A protein surface of exposed leucines, a tyrosine, an arginine and open backbone groups poses a mixed chemical problem: a binder has to cover nonpolar side chains while accommodating the polar groups among them. Here that surface belonged to small ribosomal subunit protein eS24 from unclassified Candidatus Bathyarchaeota, and the binder was a nanobody. Every structure and change in binding described here was predicted, and none was measured.

Target sequence: MDIEVLEEFYNPLLERREVRFQVKHPGSATPERFKVRQALREVFNVDLDRLFILRLVTKTGMNVSEGICHIYENPENVKYLVPRHIYVKNLPPEERAKLKEAR

Starting nanobody: QVQLVETGGGLVQPGGSLRLSCTASGFTVKYNSMTWYRQAPGKQRELVAVILGYPGKTNYTDSVRGRFTISRDNTKNMVYLQMNSLKPEDTAVYYCNVLDGDSWGQGTQVTVSS

Computed backbone of the complex, before any changes:
Amino acid sequence: MDIEVLEEFYNPLLERREVRFQVKHPGSATPERFKVRQALREVFNVDLDRLFILRLVTKTGMNVSEGICHIYENPENVKYLVPRHIYVKNLPPEERAKLKEAR
Amino acid sequence: QVQLVETGGGLVQPGGSLRLSCTASGFTVKYNSMTWYRQAPGKQRELVAVILGYPGKTNYTDSVRGRFTISRDNTKNMVYLQMNSLKPEDTAVYYCNVLDGDSWGQGTQVTVSS
């Protein structure tokens, strides 16, 4: 997969970077969200606990996805600023499976 | 369906006060971080204040810190913005929303003029 950063804005009130990006995945199905999150970590050289994908949508009939991710200056703010459903979607697949079983 | 209805705007002289109200439906404000934004003519919408869903910590943009107070009433599912010491540069349409929400109300106009 190939990642392109389209826009970046720093939000000083929330102390986070707000990034609009595009993922090109020719010959592949829509990439799993956690794999995209790991690729974004490499692009931005930040720890995963600071980086969360808010949205990831694949265009119908294309091998391109567009997304928004947020990169927090302080990972302590994540528990207050990232809603639980977004946090869960960003977990590794095995961790998400554990949450479903614990119900 | 998320819906936000802003009220309480109006015309006020510099140094005056207004209290904006936001009625939220389709979600519970208690468990969500809530925001106030404003948009002046010809400018992009800017975040003004936030109140976290837990434990209710607040933050403000520098231009309003000390003058504006965000609060909420969880029993009424409402959010407020108390605006004191208003200045002409506070003139804008004010919007509330859930943090990172993409459903917007019509907003409420605040005009600060002599």
């Amino acid at each position: 997969m190939d990642i392109e950063v389209l826009e970046e804005f720093y939000n000083p009130l929330l102390e986070r970077r707000e990034v609009r990006f595009q993922v090109k995945h020719p010959g592949s199905a829509t990439p799993e969200r956690f794999k995209v999150r790991q690729a974004l970590r490499e692009v931005f050289n930040v720890d995963l606990d600071r980086l969360f994908i808010l949205r990831l949508v694949t265009k119908t009939g294309m091998n391109v996805s567009e997304g928004i991710c947020h990169i927090y200056e302080n990972p302590e703010n994540v528990k207050y600023l990232v809603p639980r459903h977004i946090y869960v979607k960003n977990l590794p697949p095995e961790e998400r499976a554990k949450l479903k079983e614990a119900r | 369906q998320v819906q936000l209805v802003e009220t309480g705007g109006g015309l006020v002289q510099p140094g005056g006060s207004l209290r904006l109200s936001c009625t939220a439906s389709g979600f519970t404000v208690k468990y969500n971080s809530m925001t106030w934004y404003r948009q002046a003519p010809g400018k992009q919408r800017e975040l003004v204040a936030v109140i976290l869903g837990y434990p209710g910590k607040t933050n403000y943009t520098d231009s309003v810190r000390g003058r504006f107070t965000i609060s909420r009433d969880n029993t009424k599912n409402m959010v407020y913005l108390q605006m004191n010491s208003l200045k002409p540069e506070d003139t804008a349409v004010y919007y509330c929303n859930v943090l990172d929400g993409d459903s917007w109300g019509q907003g409420t106009q605040v005009t600060v003029s002599s």

Numbering ran sequentially along each chain, without an antibody scheme. In the starting model, the nanobody's Leu47, Val50 and Asn59 met the target loop bearing Leu13 and Leu14, while its Ser33, Leu52 and Pro55 met the target's helical Tyr80 and Leu81. In CDR3, Leu99 spanned both patches, and Asp100 paired with target Arg16. Each variant was made from the working design, the best nanobody up to that point.

## Variant 1: p.Asn32Tyr

The substitution p.Asn32Tyr in CDR1 had a large negative predicted effect. The asparagine had made no steady contact with the target, and the tyrosine variant could not be placed with confidence, so the contacts offered no explanation. The starting nanobody remained the working design.

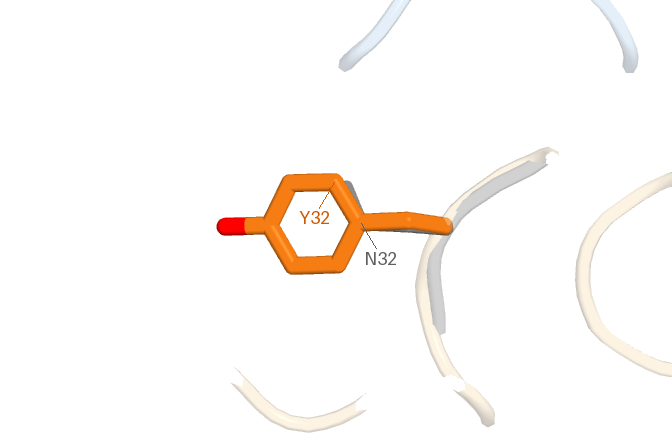
The p.Asn32Tyr variant laid onto the earlier pose, old side chain gray and new orange, with no target residue (blue in other close-ups) near enough to draw. Dashes in these pictures mark polar contacts in a single prediction; the description keeps to bonds found in a majority of the models.

## Variant 2: p.Tyr54Leu/p.Pro55Asn

The CDR2 pair p.Tyr54Leu/p.Pro55Asn ranked about level with the working design. Binder Tyr54 had only grazed target Tyr80, and leucine there made no lasting contact. Asparagine at binder position 55 lay against Tyr80 as proline had, so the interface changed little. The pair was not kept.

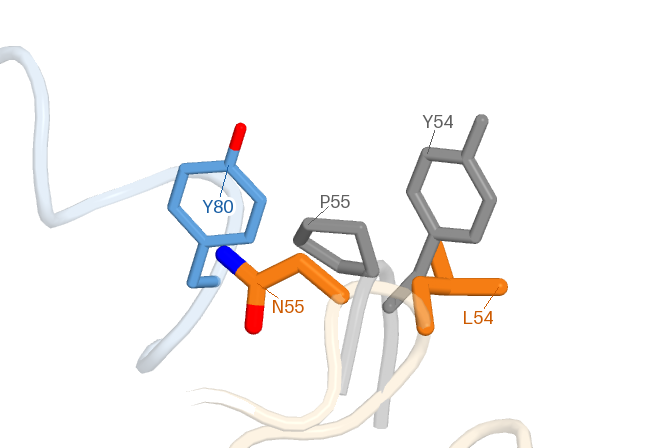
The p.Tyr54Leu/p.Pro55Asn pair beside target Tyr80.

## Variant 3: p.Ser33Ala/p.Pro55Asn

With p.Ser33Ala/p.Pro55Asn, the nanobody came out ahead in the prediction. In CDR1, Ser33 had hydrogen-bonded to the backbone of target Tyr80, whereas alanine rested against target Leu81. In CDR2, Asn55 preserved the contact with Tyr80. A methyl group plausibly suited the neighbouring leucine, but neither substitution was tested alone, so the credit belonged to the pair. Both were carried forward.

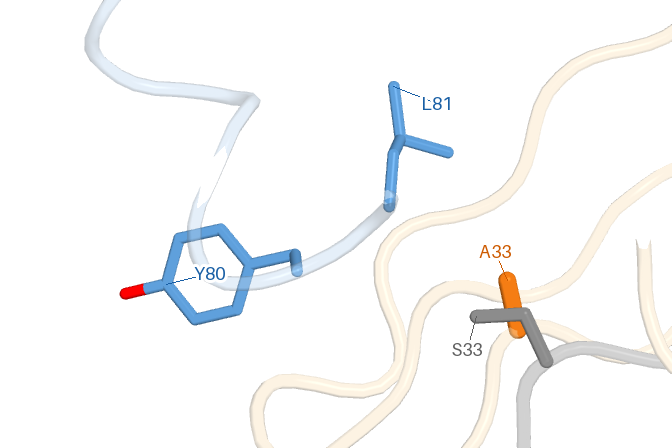
The p.Ser33Ala substitution with target Tyr80 and Leu81.

## Variant 4: p.Leu52Pro

The predicted effect of p.Leu52Pro in CDR2 was roughly neutral. Proline, also nonpolar, touched target Tyr80 and Leu81 as leucine had. Binder Tyr54 and Asn55 lost their contacts with Tyr80, apparently at little net cost. Leucine stayed in the working design.

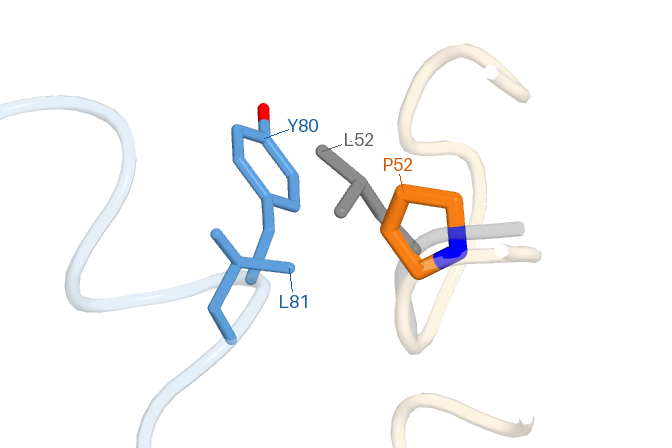
Target Tyr80 and Leu81 alongside p.Leu52Pro.

## Variant 5: p.Gly53Ala

Adding a methyl group to CDR2 through p.Gly53Ala made the nanobody more likely to bind, by the model. Glycine had formed a backbone-to-backbone hydrogen bond with target Tyr80, and alanine kept it while also packing against that residue. The extra nonpolar contact, perhaps with a less flexible loop, could explain the gain. This became the working design.

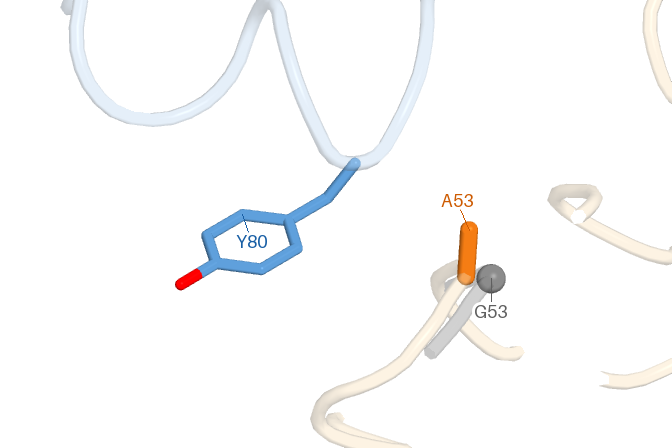
The p.Gly53Ala substitution next to target Tyr80.

## Variant 6: p.Tyr54Pro

The CDR2 variant p.Tyr54Pro ranked far lower and was dropped. Proline still touched target Tyr80, but binder Ala53 lost both its hydrogen bond and its packing there, and binder Ala33 parted from target Leu81. Proline restricts the backbone and lacks an amide hydrogen, so it probably reshaped the loop at its neighbours' expense.

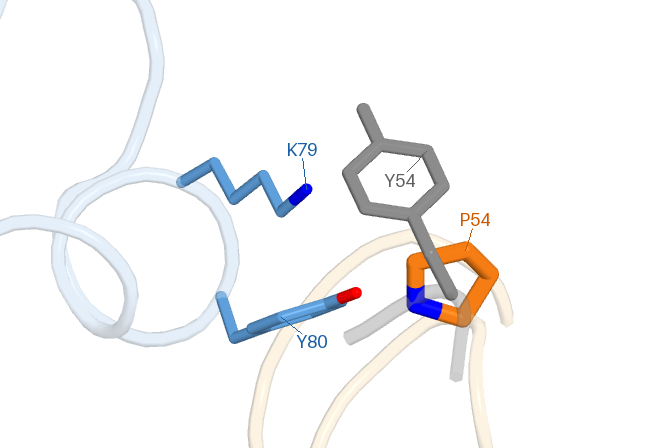
The p.Tyr54Pro substitution with target Lys79 and Tyr80.

## Variant 7: p.Ala53Met

A nanobody carrying p.Ala53Met in CDR2 was expected to be a much weaker binder. Methionine retained neither of alanine's interactions with target Tyr80, and binder Ala33 lost target Leu81. Binder Asn32 instead met both of those residues and hydrogen-bonded to the backbone of target Val82. The interface seemed to have shifted without recovering what it lost, and alanine was retained.

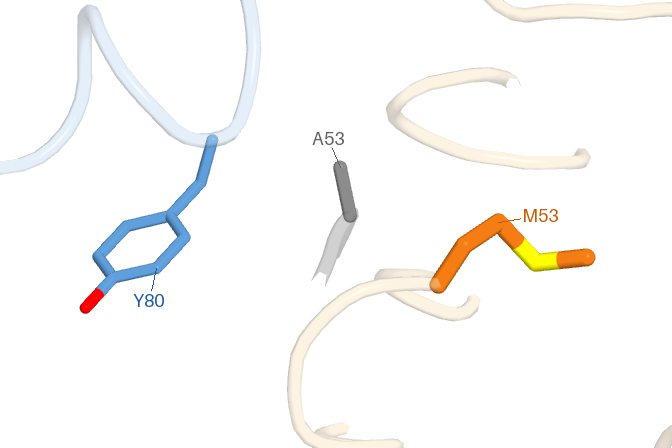
Target Tyr80 shown with p.Ala53Met.

## Variant 8: p.Ala53Val

At the same position, p.Ala53Val came out far behind in the prediction and was set aside. Valine preserved the hydrogen bond and packing with target Tyr80, and binder Asp100 gained a backbone hydrogen bond to target Arg55, but binder Ala33 again lost target Leu81. Branching close to the backbone may have disturbed the fit nearby, although the contacts only partly explained so large a drop.

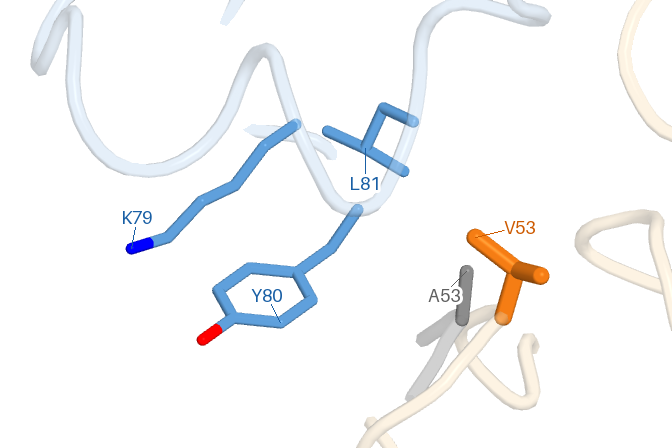
The p.Ala53Val substitution near target Lys79, Tyr80 and Leu81.

## Variant 9: p.Val50Leu/p.Asn59Phe

For p.Val50Leu/p.Asn59Phe, both in CDR2, the predicted effect was strongly negative. Leucine met target Leu14 as valine had. Phenylalanine stayed against target Leu13 but could not reproduce asparagine's hydrogen bond to its backbone. That loss was a plausible cause, though the variant did not separate it from the added bulk at binder position 50. Neither substitution was kept.

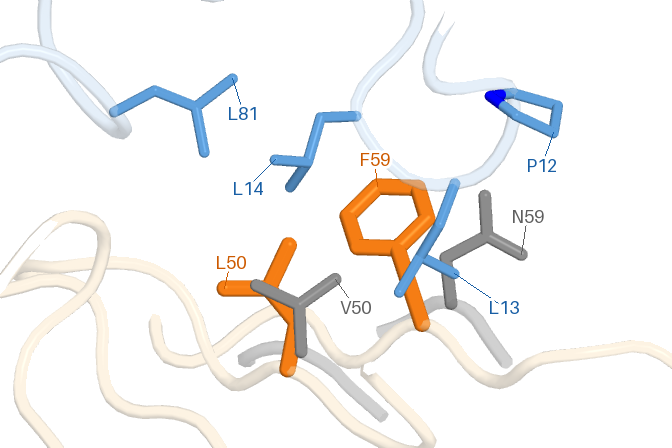
The p.Val50Leu/p.Asn59Phe pair with target Pro12, Leu13, Leu14 and Leu81.

## Variant 10: p.Leu52Phe

The CDR2 substitution p.Leu52Phe ranked higher and entered the working design. Leucine had touched target Tyr80 and Leu81, and phenylalanine held both while also reaching target Asn77. The broad aromatic ring probably covered more of this helical surface.

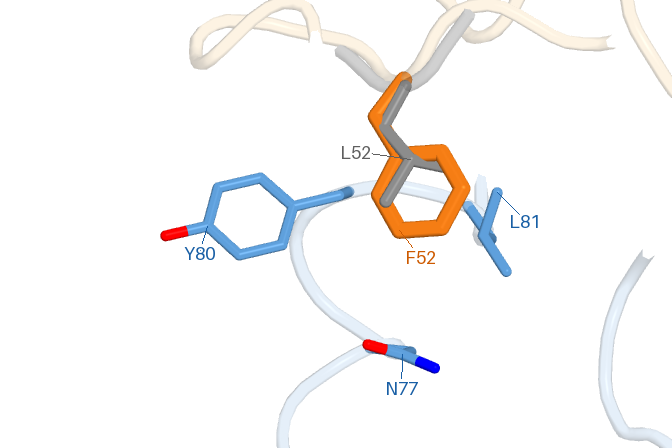
Target Asn77, Tyr80 and Leu81 around p.Leu52Phe.

## Variant 11: p.Tyr54Leu

On its own, p.Tyr54Leu left the prediction essentially unchanged and was not adopted. Leucine took over tyrosine's contact with target Tyr80, suggesting that this CDR2 position needed neither a ring nor a hydroxyl. Binder Val50 lost touch with target Leu13 without an evident penalty.

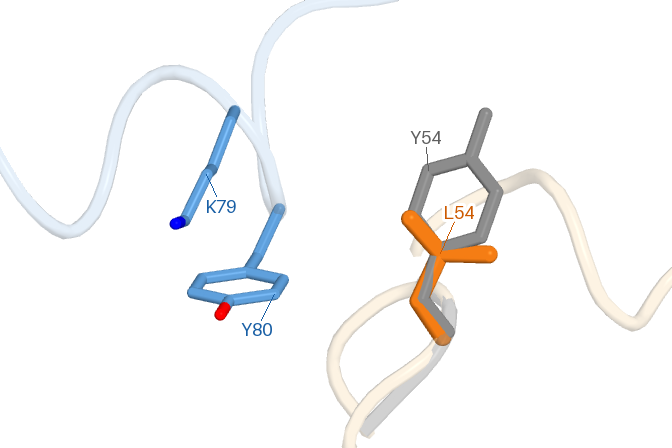
The p.Tyr54Leu substitution beside target Lys79 and Tyr80.

## Variant 12: p.Val50Arg

By the model, p.Val50Arg in CDR2 made the nanobody far less likely to bind. Valine had nestled against target Leu13 and Leu14, whereas no reliable arrangement of the complex emerged with arginine. A long, charged side chain was presumably costly to bury against those leucines. Valine stayed.

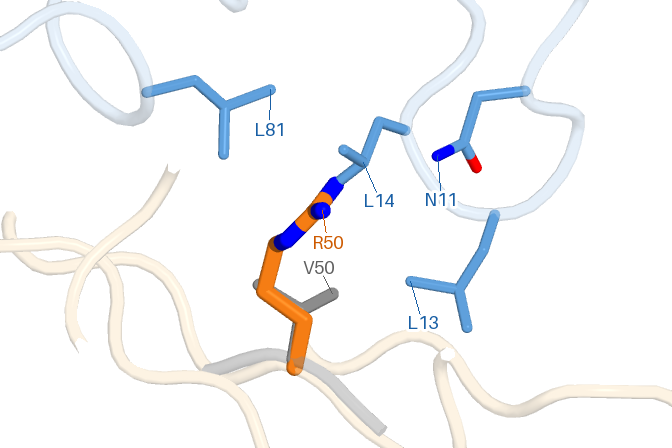
The p.Val50Arg variant laid onto the earlier pose, with target Asn11, Leu13, Leu14 and Leu81.

## Variant 13: p.Ala53Lys

The CDR2 variant p.Ala53Lys ranked about the same as the working design, which kept alanine. Lysine maintained both interactions with target Tyr80 and added a hydrogen bond to the backbone of target Val82, while binder Val50 lost target Leu13. Size alone therefore seemed not to explain the methionine and valine results. An unbranched chain whose polar tip found a partner may have been easier to accommodate, although lysine was also the only one of the three tested beside binder Phe52.

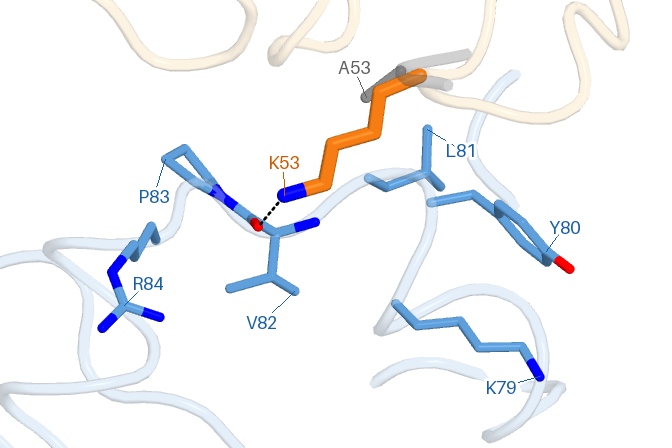
The p.Ala53Lys substitution with the target stretch from Lys79 to Arg84.

## Variant 14: p.Asp100Leu

In CDR3, p.Asp100Leu was expected to give a much weaker binder and was discarded. Aspartate had formed a salt bridge with target Arg16 while touching target Leu54. Leucine kept the latter contact and added target Pro83, but the extra nonpolar packing apparently could not replace the charge pair.

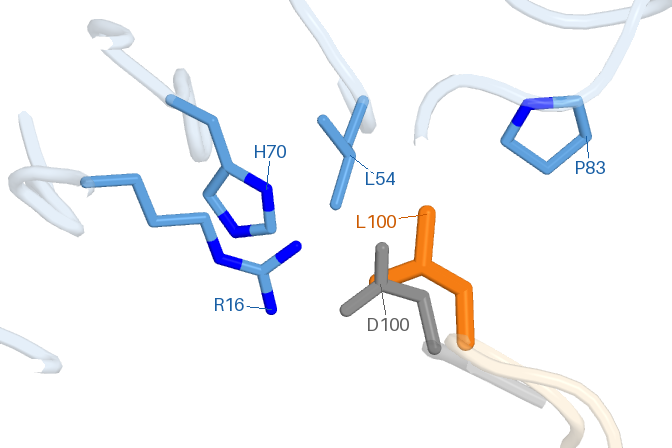
Target Arg16, Leu54, His70 and Pro83 around p.Asp100Leu.

## Variant 15: p.Phe52Tyr

The substitution p.Phe52Tyr in CDR2 came out about even in the prediction. Both rings lay against target Asn77, Tyr80 and Leu81, and the hydroxyl brought no new contact, suggesting that the shared aromatic surface was what mattered. Phenylalanine was retained.

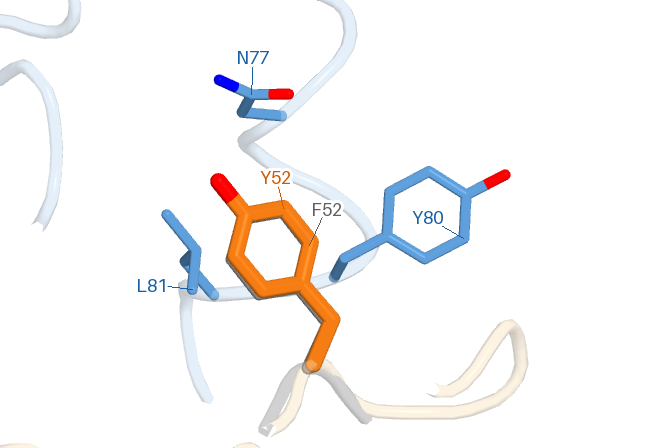
The p.Phe52Tyr substitution with target Asn77, Tyr80 and Leu81.

## Variant 16: p.Asn55Ile

No appreciable predicted effect followed from p.Asn55Ile in CDR2, and the working design stood. Isoleucine leaned on target Tyr80 as asparagine had, so this contact appeared insensitive to side-chain polarity.

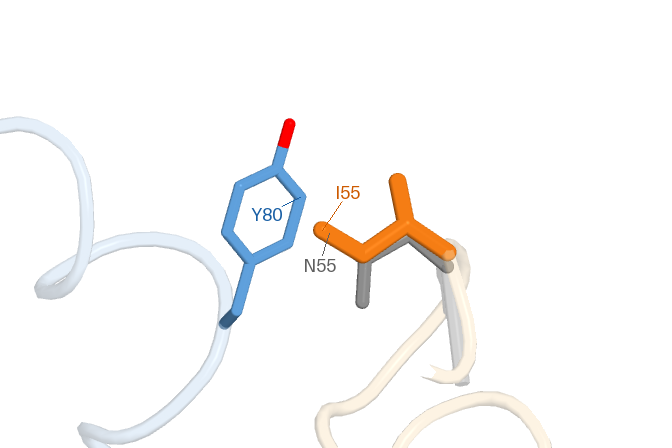
Target Tyr80 beside p.Asn55Ile.

## Variant 17: p.Asn59Phe

Made alone, the CDR2 substitution p.Asn59Phe ranked far lower and was not kept. Asparagine had both touched target Leu13 and hydrogen-bonded to its backbone, while the phenylalanine variant had no dependable placement. The substitution was thus damaging without p.Val50Leu, probably through the missing amide or the bulk of the ring.

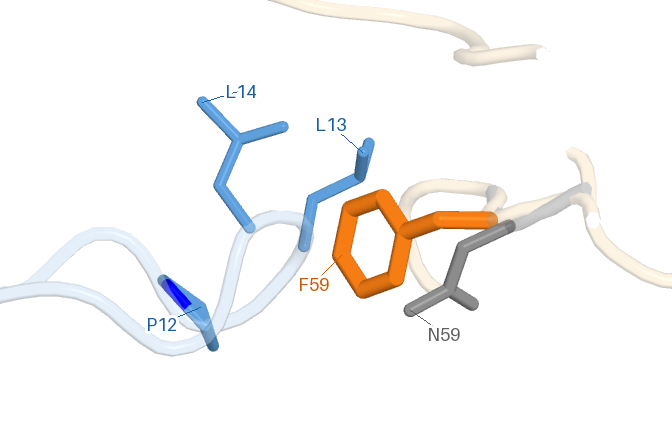
The p.Asn59Phe variant laid onto the earlier pose, with target Pro12, Leu13 and Leu14.

## What the predictions favored

The best design overall was variant 10, carrying p.Ser33Ala/p.Leu52Phe/p.Gly53Ala/p.Pro55Asn. It ranked far higher than the starting nanobody, and its interface was predicted with confidence.

Final nanobody: QVQLVETGGGLVQPGGSLRLSCTASGFTVKYNAMTWYRQAPGKQRELVAVIFAYNGKTNYTDSVRGRFTISRDNTKNMVYLQMNSLKPEDTAVYYCNVLDGDSWGQGTQVTVSS

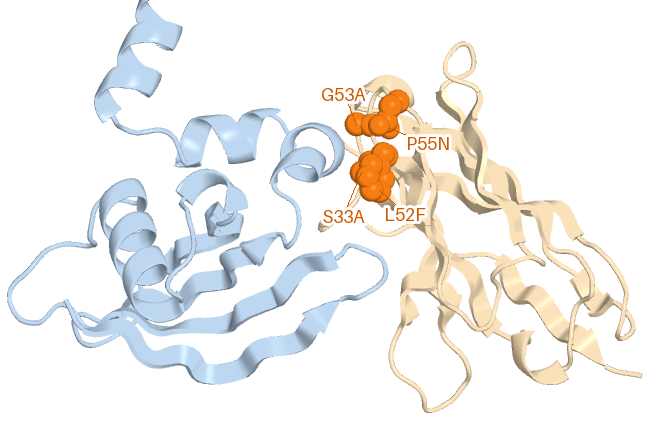
The whole final complex, target pale blue and binder pale orange, with side chains that differ from the start as orange spheres.

Against the target helix bearing Asn77, Tyr80 and Leu81, the predictions favored an aromatic ring at binder position 52 and alanine at 53, with its backbone hydrogen-bonded to Tyr80. Lysine was also tolerated at 53, and binder positions 54 and 55 accepted some variety. Binder Ala33 sat against target Leu81, a contact lost in several low-ranking variants.

At the target's Leu13 and Leu14, the favored arrangement combined a compact nonpolar residue at binder position 50 with an asparagine at 59 that could hydrogen-bond to the target backbone. Binder Leu47 and Leu99 added nonpolar cover but were never varied. Target Arg16 was better served by the carboxylate of binder Asp100 than by leucine.

The binder changes to avoid, by the model, were tyrosine at 32, arginine at 50, methionine or valine at 53 and proline at 54, along with trading the polar side chains at 59 and 100 for hydrophobic bulk.